# A nanobody against archaeal ribosomal RNA large subunit methyltransferase E

Target sequence: MRKHRVLGDHFYKRAKKLGYLSRAAFKLEDIQRKFRVIRKGVTVLDLGAAPGGWTQVSLGYVGKHGKVISVDLSPVKVDAPNLVKIQADITSPETIEKIKKHAEKVDVVLSDAAPHLSGIWEYDIVKHMELAEAAYNIACKLLSPGGNIVIKLFEGGEEVQAFITKVRRRFRRVSIYRTKATRKHSREMYLIGIGYSP

Starting nanobody, numbered sequentially along the chain: QVQLVESGGGSVQAGGSLRLSCAASGSISSLDAIGWYRQAPGKQRELVAAIIDGWIIIYADFVKGRFTISRDNAKNTVYLQMNSLKPEDTAVYYCKALEAVSPGSDEVYEYWGQGTQVTVSS

Predicted structure:
């Protein structure tokens, strides 16, 4: 019958009724329903945000009084009064300072960033790890105590396991999650870090 | 019951611009969503842009910054500014609105306009 209502849940259902079916948006909705990483009124940093699937879902969950900061080299195709859009490379050292102009700290760091894949797994896994490390570095600098992260990873390799182990030291709980939207046989997974301890 | 009337369609050469208007019979500030769809011959109707809950704007991927949705609450009108038009933008453009059946309900009434033709020639 009627479910318990959360502001962001209404936004996603409205977007779905409009026929906007983004796989990226569904992935974050799935993560949010399971882990509740975004609360009303918080500040969300969305890294690798373009074209904006995670940005729009984040806006729905933070509400009018929260804030979303989106970072990508490409345009983010979402607009809202509480959305800040930064055109920047998340691997660039000056990107943190650009973000700081809009928030001293953030409550949630999200990264669905991925490189253009070459099709050569050994090269592609290295490029994925560069983006994951960049997102984590930004989180370590900007995430408030008790804050949460979601970082895209690809299954496999010693580097990925070492990264997960490193992150576990800084969060109360870390989960590895494959969303319901993840294609069968895809190596895509998400690291979910709850409760940041700097 | 909300009535929606589109206007501003027409013919334009590639690279040109058009501005579509959707006039609503009631207050658009009370609608849960309002936006634009298009349907080209032989294709399914697809979302172009929408304003959700009055403040969140989404665009379809194909828009690529060429279109801007806006609204004027005093005139109960939603606009679609279309720039850098391409022949593949040729379609009938429809206005659509969603209204919650009751406050906080997940169920919505859907309202459609009659459509306005946009033709972009090479």
């Amino acid at each position: 019958m009627r479910k318990h209502r959360v502001l962001g849940d209404h936004f996603y259902k409205r977007a779905k009724k409009l026929g906007y079916l983004s796989r990226a948006a569904f992935k974050l909705e799935d993560i949010q329903r399971k882990f509740r990483v975004i609360r009303k009124g918080v500040t969300v940093l969305d890294l690798g945000a373009a074209p904006g699937g995670w940005t729009q879902v984040s806006l729905g969950y933070v509400g009018k009084h929260g804030k979303v900061i989106s970072v990508d080299l490409s345009p983010v195709k979402v607009d809202a009064p509480n959305l800040v859009k930064i055109q920047a490379d998340i691997t660039s050292p000056e990107t943190i300072e650009k973000i700081k102009k809009h928030a001293e700290k953030v409550d949630v760091v999200l990264s669905d960033a991925a490189p253009h894949l070459s099709g050569i797994w050994e090269y592609d896994i290295v490029k994925h790890m560069e983006l994951a490390e960049a997102a984590y570095n930004i989180a370590c600098k900007l995430l408030s105590p008790g804050g949460n992260i979601v970082i895209k990873l690809f299954e496999g390799g010693e580097e990925v396991q070492a990264f997960i182990t490193k992150v576990r030291r800084r969060f109360r709980r870390v989960s590895i999650y494959r969303t319901k939207a993840t294609r069968k046989h895809s190596r895509e997974m998400y690291l979910i870090g709850i409760g940041y301890s700097p | 019951q909300v009535q929606l009337v589109e206007s501003g369609g027409g013919s334009v050469q590639a690279g040109g611009s058009l501005r579509l208007s959707c006039a609503a019979s009631g207050s658009i500030s009370s609608l849960d969503a309002i936006g634009w769809y298009r349907q080209a011959p032989g294709k399914q109707r697809e979302l172009v842009a929408a304003i959700i809950d009055g403040w969140i704007i989404i665009y379809a991927d194909f828009v690529k910054g060429r279109f801007t949705i806006s609204r004027d609450n005093a005139k109960n009108t939603v606009y679609l500014q279309m720039n850098s038009l391409k022949p593949e933008d040729t379609a009938v453009y429809y206005c659509k609105a969603l209204e919650a059946v009751s406050p906080g309900s997940d169920e919505v009434y859907e309202y459609w306009g009659q459509g306005t033709q946009v033709t972009v020639s090479s």

Every structure and binding outcome here is a computed prediction, and nothing has been measured.

## The base of CDR3 and the CDR2 loop

Q: Does the K96R, L98G design retain less affinity than the starting nanobody, our initial working design?

A: Yes, it is predicted to retain less. In CDR3, Lys96 hydrogen-bonds to the backbone of target Lys17, and Leu98 rests on target Leu18. Glycine leaves no side chain to cover that leucine, but the variant cannot be placed reliably and either mutation could be responsible.

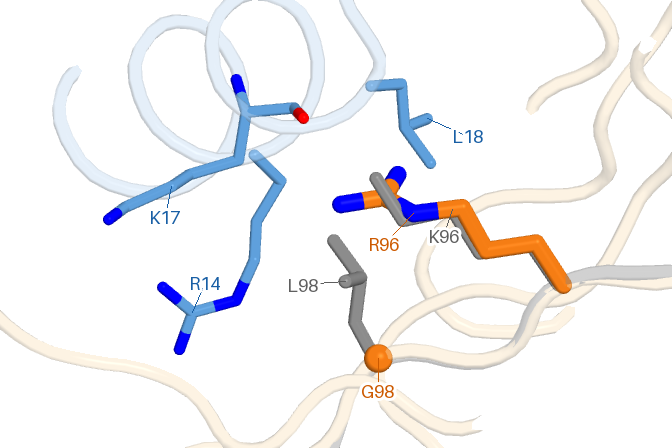
K96R and L98G laid onto the earlier pose near target Arg14, Lys17 and Leu18, with old side chains gray, new ones orange and target residues blue. Each close-up shows one of several predicted models, with close polar atoms joined by dashes; only those that persist from model to model count as bonds in the text.

Q: Does I52V with E110Q give the target a stronger partner?

A: No, a weaker one is predicted. Ile52 in CDR2 sits against target Phe11, Ala15 and Leu18, while Glu110 in CDR3 only grazes target Lys17. Valine may fill that hydrophobic patch less well, though no dependable pose confirms it.

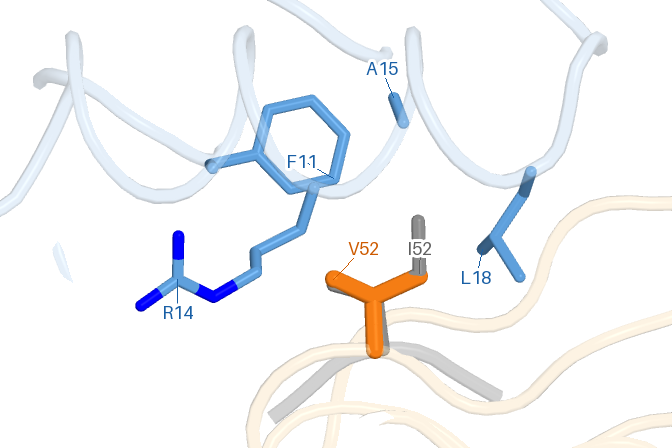
I52V beside target Phe11, Arg14, Ala15 and Leu18.

Q: What do W55Y and I57M do to affinity?

A: They raise predicted affinity, and this becomes the working design. Trp55 in CDR2 lay against target Leu59, Gly63, Lys64 and Ala80. Tyr55 packs against Gly63, Lys64 and Pro81 and hydrogen-bonds to the backbone of Leu59 and Lys64. Met57 keeps the packing and backbone pairing that Ile57 had with target Asp79. An aromatic ring with a hydroxyl plausibly suits this exposed backbone, although neither mutation is tested alone.

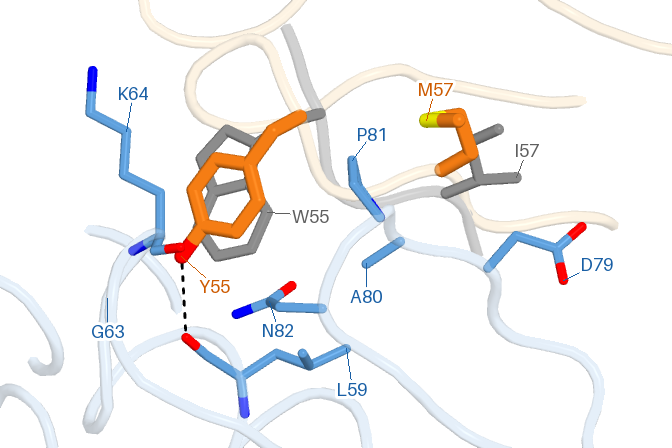
W55Y and I57M among target Leu59, Gly63, Lys64, Asp79 and Pro81.

## Around the target's Arg14

Q: How does the S105F, D106G design bind compared with the working design?

A: It is predicted to bind more weakly. In CDR3, Ser105 brushes target His10, while Asp106 hydrogen-bonds to His10 and forms a salt bridge with target Lys13. Glycine cannot supply those side-chain links, and phenylalanine adds bulk next door. With the pose uncertain, their effects cannot be separated.

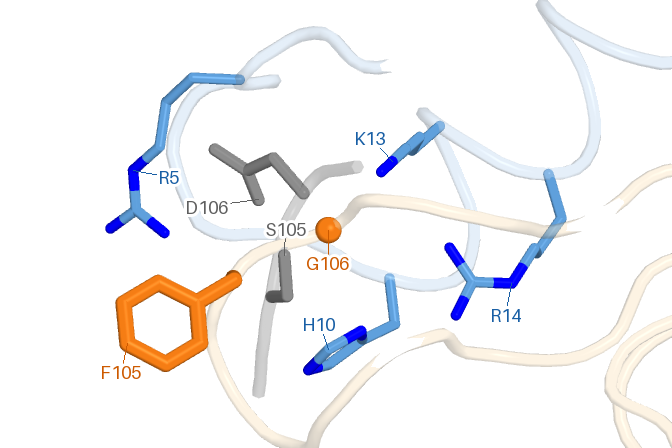
S105F and D106G near target Arg5, His10, Lys13 and Arg14.

Q: Do D32T and I58R reduce binding?

A: Yes, predicted binding falls sharply. Asp32 in CDR1 forms a salt bridge with target Arg14, and Ile58 in CDR2 leans on target Tyr20. The mutations remove a complementary charge and put a charge into a hydrophobic contact. Either may explain why no convincing complex emerges.

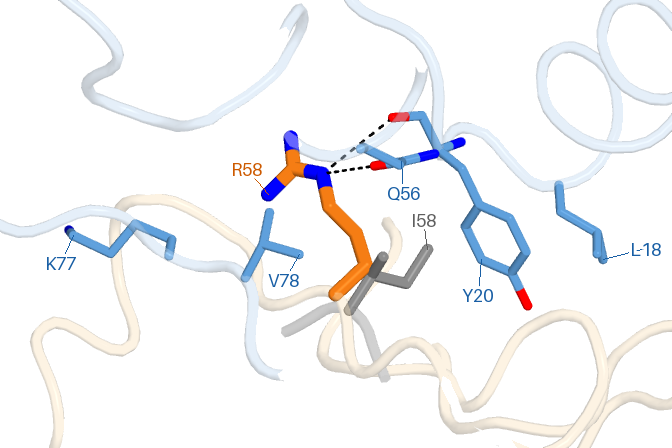
I58R near target Leu18, Tyr20, Gln56 and Val78.

Q: How do D32R and V108Y change affinity?

A: They lower predicted affinity greatly. Arginine at 32 would face target Arg14 with a like charge, and tyrosine is much larger than CDR3's Val108, which lies against target Lys17. Repulsion and crowding are both plausible, but the modelled pose is unreliable.

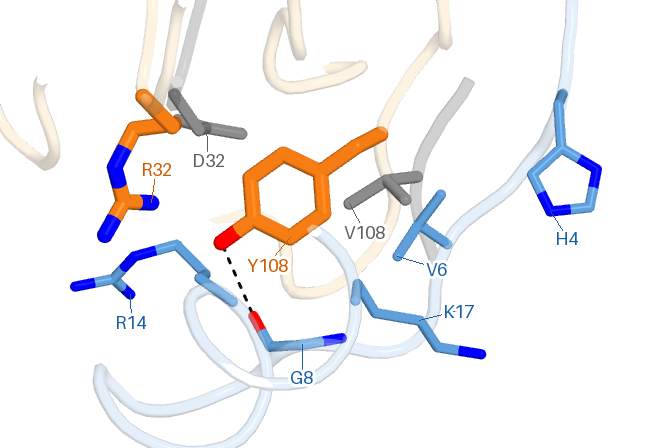
D32R and V108Y near target Val6, Arg14 and Lys17.

## Around the target's Leu18 and Tyr20

Q: Does the I52R, L98S, G104D, D106G design retain less affinity than the working design?

A: No, it is predicted to hold far more, and it becomes the working design. Arg52 replaces isoleucine's hydrophobic contacts by lying against target Tyr20 and hydrogen-bonding to it and to the backbone of target Leu18. Ser98 still touches Leu18, as leucine did, and gains a hydrogen bond to the backbone of target Lys17. Position 104 gives up its backbone bond to target His10, and Gly106 lacks aspartate's links to target His10 and Lys13. Both now barely meet the target.

The whole pose shifts. Binder Asp32 leaves target Arg14 for Leu18, binder Tyr37 loses its bond to Leu18, and binder Ile56 and Ile58 reach target Gln56 and Leu21, respectively. The gain belongs to the combination: D106G also appeared in a design predicted to be weaker.

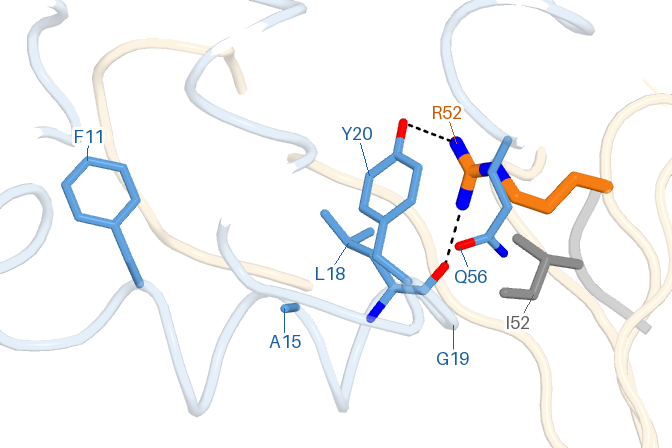
I52R among target Phe11, Leu18, Gly19, Tyr20 and Gln56.

Q: Do I58R and S98E give the target a stronger partner?

A: No, a much weaker one is predicted, with no trustworthy pose. Binder Ile58 now nestles against target Leu21 and Val78, a poor setting for a charge. Glutamate at 98 is longer than serine and lacks the hydroxyl that can donate a hydrogen bond to target Lys17's backbone.

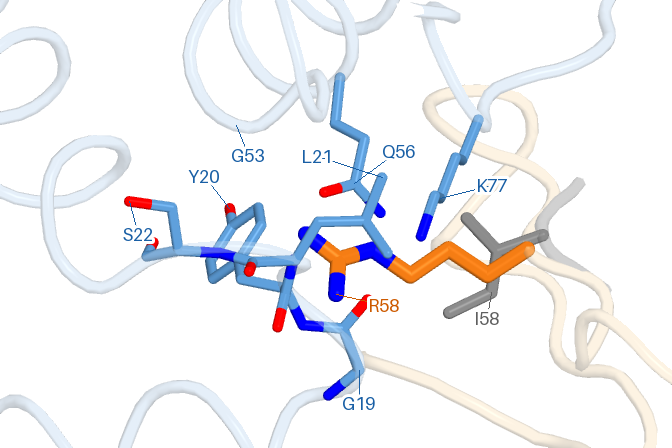
I58R laid onto the earlier pose near target Tyr20, Leu21 and Gln56.

Q: What do R52A, I56L, S98A and E107Y do to affinity?

A: They lower predicted affinity steeply. The alanines remove the side chains that bond to target Lys17, Leu18 and Tyr20, a likely cost. Leucine also reshapes binder position 56, which touches target Gln56 and Leu59, while Glu107 in CDR3 has no lasting contact to lose. The variant has no well-defined pose.

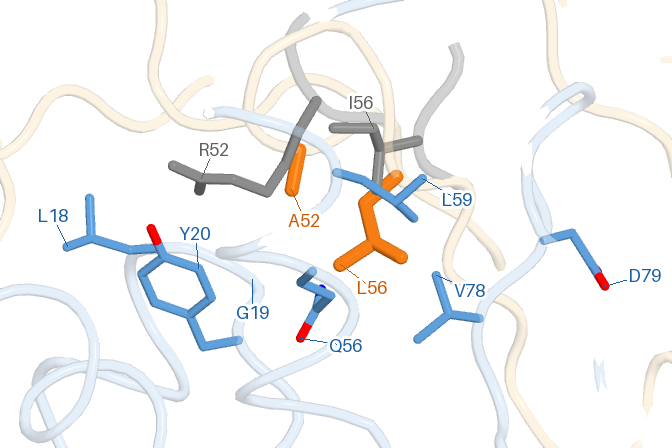
R52A and I56L laid onto the earlier pose near target Leu18, Tyr20, Gln56 and Leu59.

## Along CDR3

Q: How does the D104M, V108T design bind compared with the working design?

A: It is predicted to bind far more weakly. Met104 loses aspartate's faint contact with target Lys180. Val108 packed against target Arg14, Lys17 and Leu18, whereas Thr108 pairs backbones with target Val6. The pose moves, bringing CDR3 against target Lys3 and Arg5, while binder Arg52 loses its hydrogen bond to target Tyr20 and binder Ser98 its bond to target Lys17. Valine's nonpolar surface may help hold the loop in place.

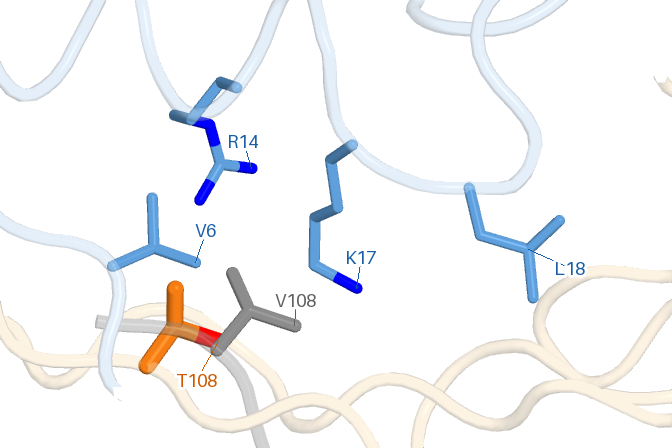
V108T with target Val6, Arg14, Lys17 and Leu18.

Q: Do R52K and G106S reduce binding?

A: Yes, the predicted reduction is large. Binder Lys52 keeps the positive charge but loses arginine's hydrogen bonds and scarcely reaches target Tyr20. Binder Ser106 touches target His10, and binder Val108 loses contact with target Arg14. This suggests that arginine's reach and flat guanidinium group matter beyond its charge, though G106S may share the blame.

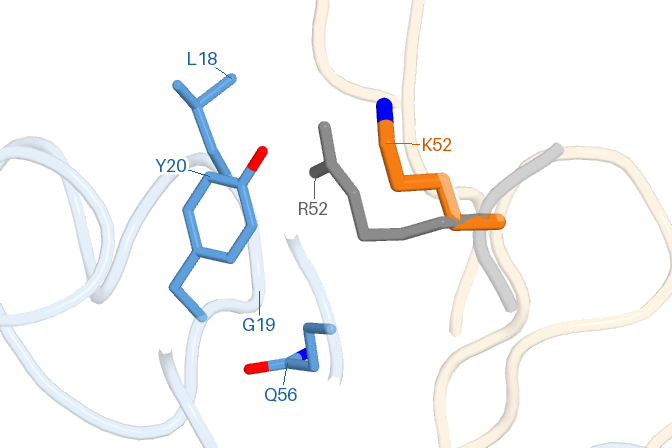
R52K beside target Leu18, Gly19, Tyr20 and Gln56.

Q: How do D104S and E107F change affinity?

A: They lower predicted affinity. Asp104 only skims target Lys180, and Ser104, Glu107 and Phe107 make no persistent contact, so the contacts do not explain the drop. Removing negative charge near a basic target surface is one possibility.

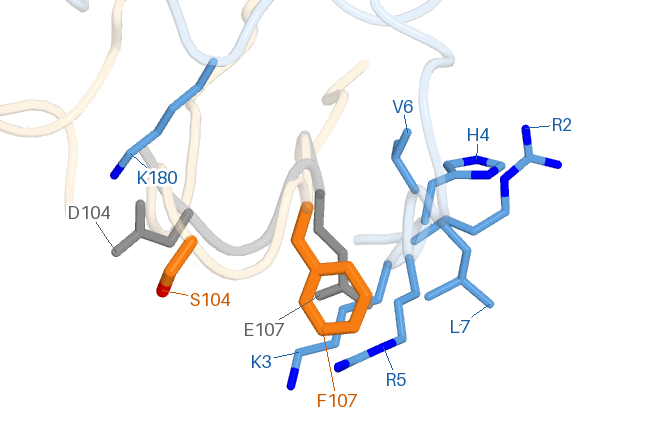
D104S and E107F near target Lys3, Arg5 and Lys180.

Q: Does the G106L, E110T design retain less affinity than the working design?

A: Yes, the prediction is that it retains less. Binder Leu106 packs against target His10, Phe11 and Arg14, where glycine hardly touched, but binder Thr110 loses glutamate's contact with target Lys17. The added packing may not repay the loss of that contact or of glycine's flexibility.

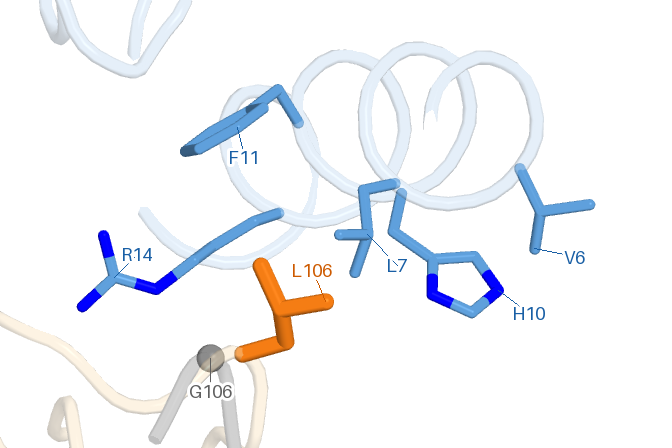
G106L against target His10, Phe11 and Arg14.

Q: Do E99R and S105N give the target a stronger partner?

A: Yes, a stronger one is predicted, and it becomes the working design. Binder Arg99 makes no steady contact where glutamate brushed target Leu18. Ser105 had no steady contact either, but the backbones of Asn105 and neighbouring Gly106 now hydrogen-bond to target Arg14. Binder Asp32 and Ser98 stop packing against Leu18. The benefit may come from loop shape, since the new bonds use backbone atoms.

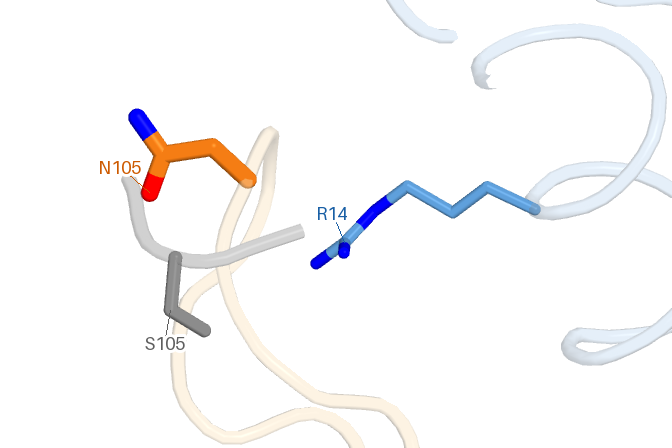
S105N beside target Arg14, with the old binder laid onto the new pose.

## CDR2 and CDR3 together

Q: What do Y55N, I58V, S102D and D104S do to affinity?

A: They lower predicted affinity substantially, leaving the pose unresolved. Asparagine removes the ring lying against target Gly63, Lys64 and Pro81, and valine shortens the side chain against target Gly19, Leu21 and Val78. Binder Ser102 bonds through its backbone to target Arg14. Binder Asp104 now forms a salt bridge with target Arg33, despite sitting near target Asp30, and serine cannot keep that bridge. Any of these changes could contribute.

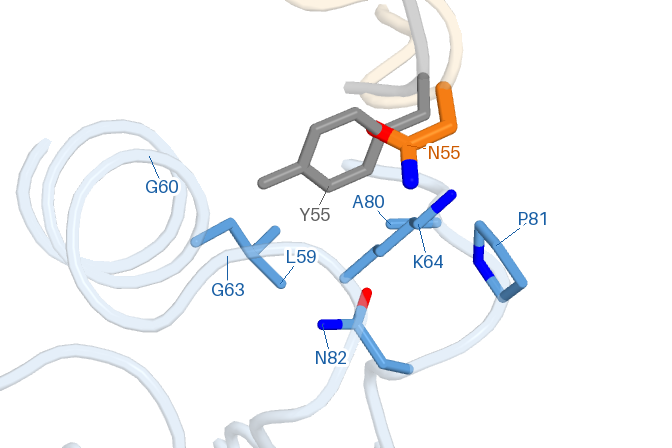
Y55N near target Leu59, Gly63, Lys64 and Pro81.

Q: How does the R52D, V108L design bind compared with the working design?

A: It is predicted to bind much more weakly. Aspartate is short and oppositely charged, so it is unlikely to reproduce Arg52's bonds to target Leu18 and Tyr20. Leucine may fit valine's place against target Arg14, Lys17 and Leu18 poorly. No reliable structure distinguishes these explanations.

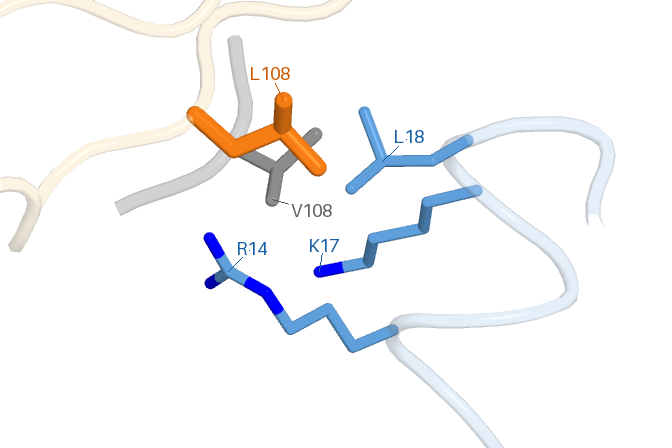
V108L laid onto the earlier pose near target Arg14, Lys17 and Leu18.

Q: Do Y55P, I56V, S98D and S102G reduce binding?

A: Yes, predicted binding drops heavily, and the placement is uncertain. Proline removes Tyr55's ring and its bond to target Leu59, and valine trims the packing against target Gln56 and Leu59. Aspartate replaces the serine that bonds to target Lys17, while glycine may loosen the loop beside target Arg14. The individual costs are unknown.

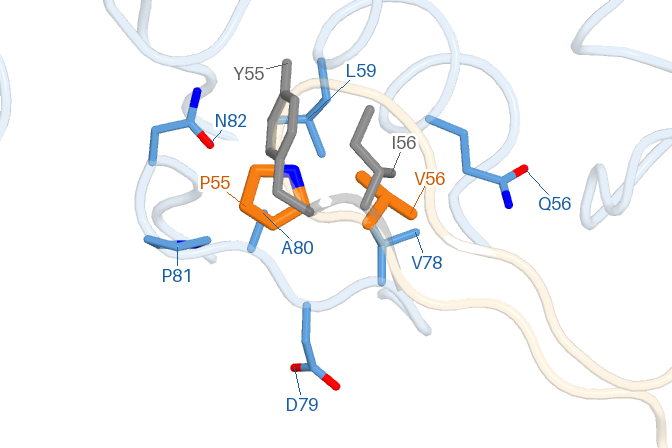
Y55P and I56V near target Gln56, Leu59, Asp79 and Pro81.

## What this target wants from a binder

The best design carries I52R, W55Y, I57M, L98S, E99R, G104D, S105N and D106G. It has a confidently modelled interface and is predicted to bind far better than the start.

Final sequence: QVQLVESGGGSVQAGGSLRLSCAASGSISSLDAIGWYRQAPGKQRELVAAIRDGYIMIYADFVKGRFTISRDNAKNTVYLQMNSLKPEDTAVYYCKASRAVSPDNGEVYEYWGQGTQVTVSS

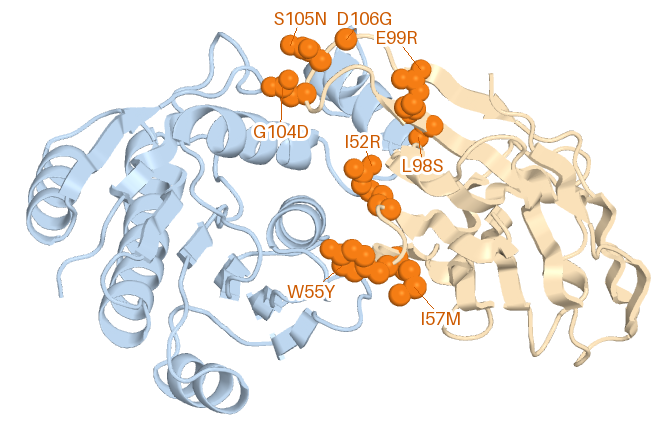
The final complex, with the target pale blue, the binder pale orange and side chains that differ from the start as orange spheres.

In CDR2, the predictions favor arginine at 52 for target Leu18 and Tyr20, and tyrosine at 55 for the surface around target Leu59 and Lys64. They favor hydrophobic isoleucines at 56 and 58, with the backbone of Met57 between them paired to target Asp79.

In CDR3, they favor Lys96 and a small hydroxyl side chain at 98 for target Lys17's backbone, with a compact, nonpolar valine at 108. The loop should offer its backbone at 102, 105 and 106 to target Arg14. Acidic residues suit the basic partners: binder Asp104 meets target Arg33, binder Glu110 meets target Lys17, and framework Asp61 meets target Lys77.

The predictions disfavor replacing Arg52, even with lysine, putting arginine at 58 or an acid at 98, losing the ring at 55, and changing Val108. Because every design combines mutations, these preferences are inferences about individual positions and may depend on the pose.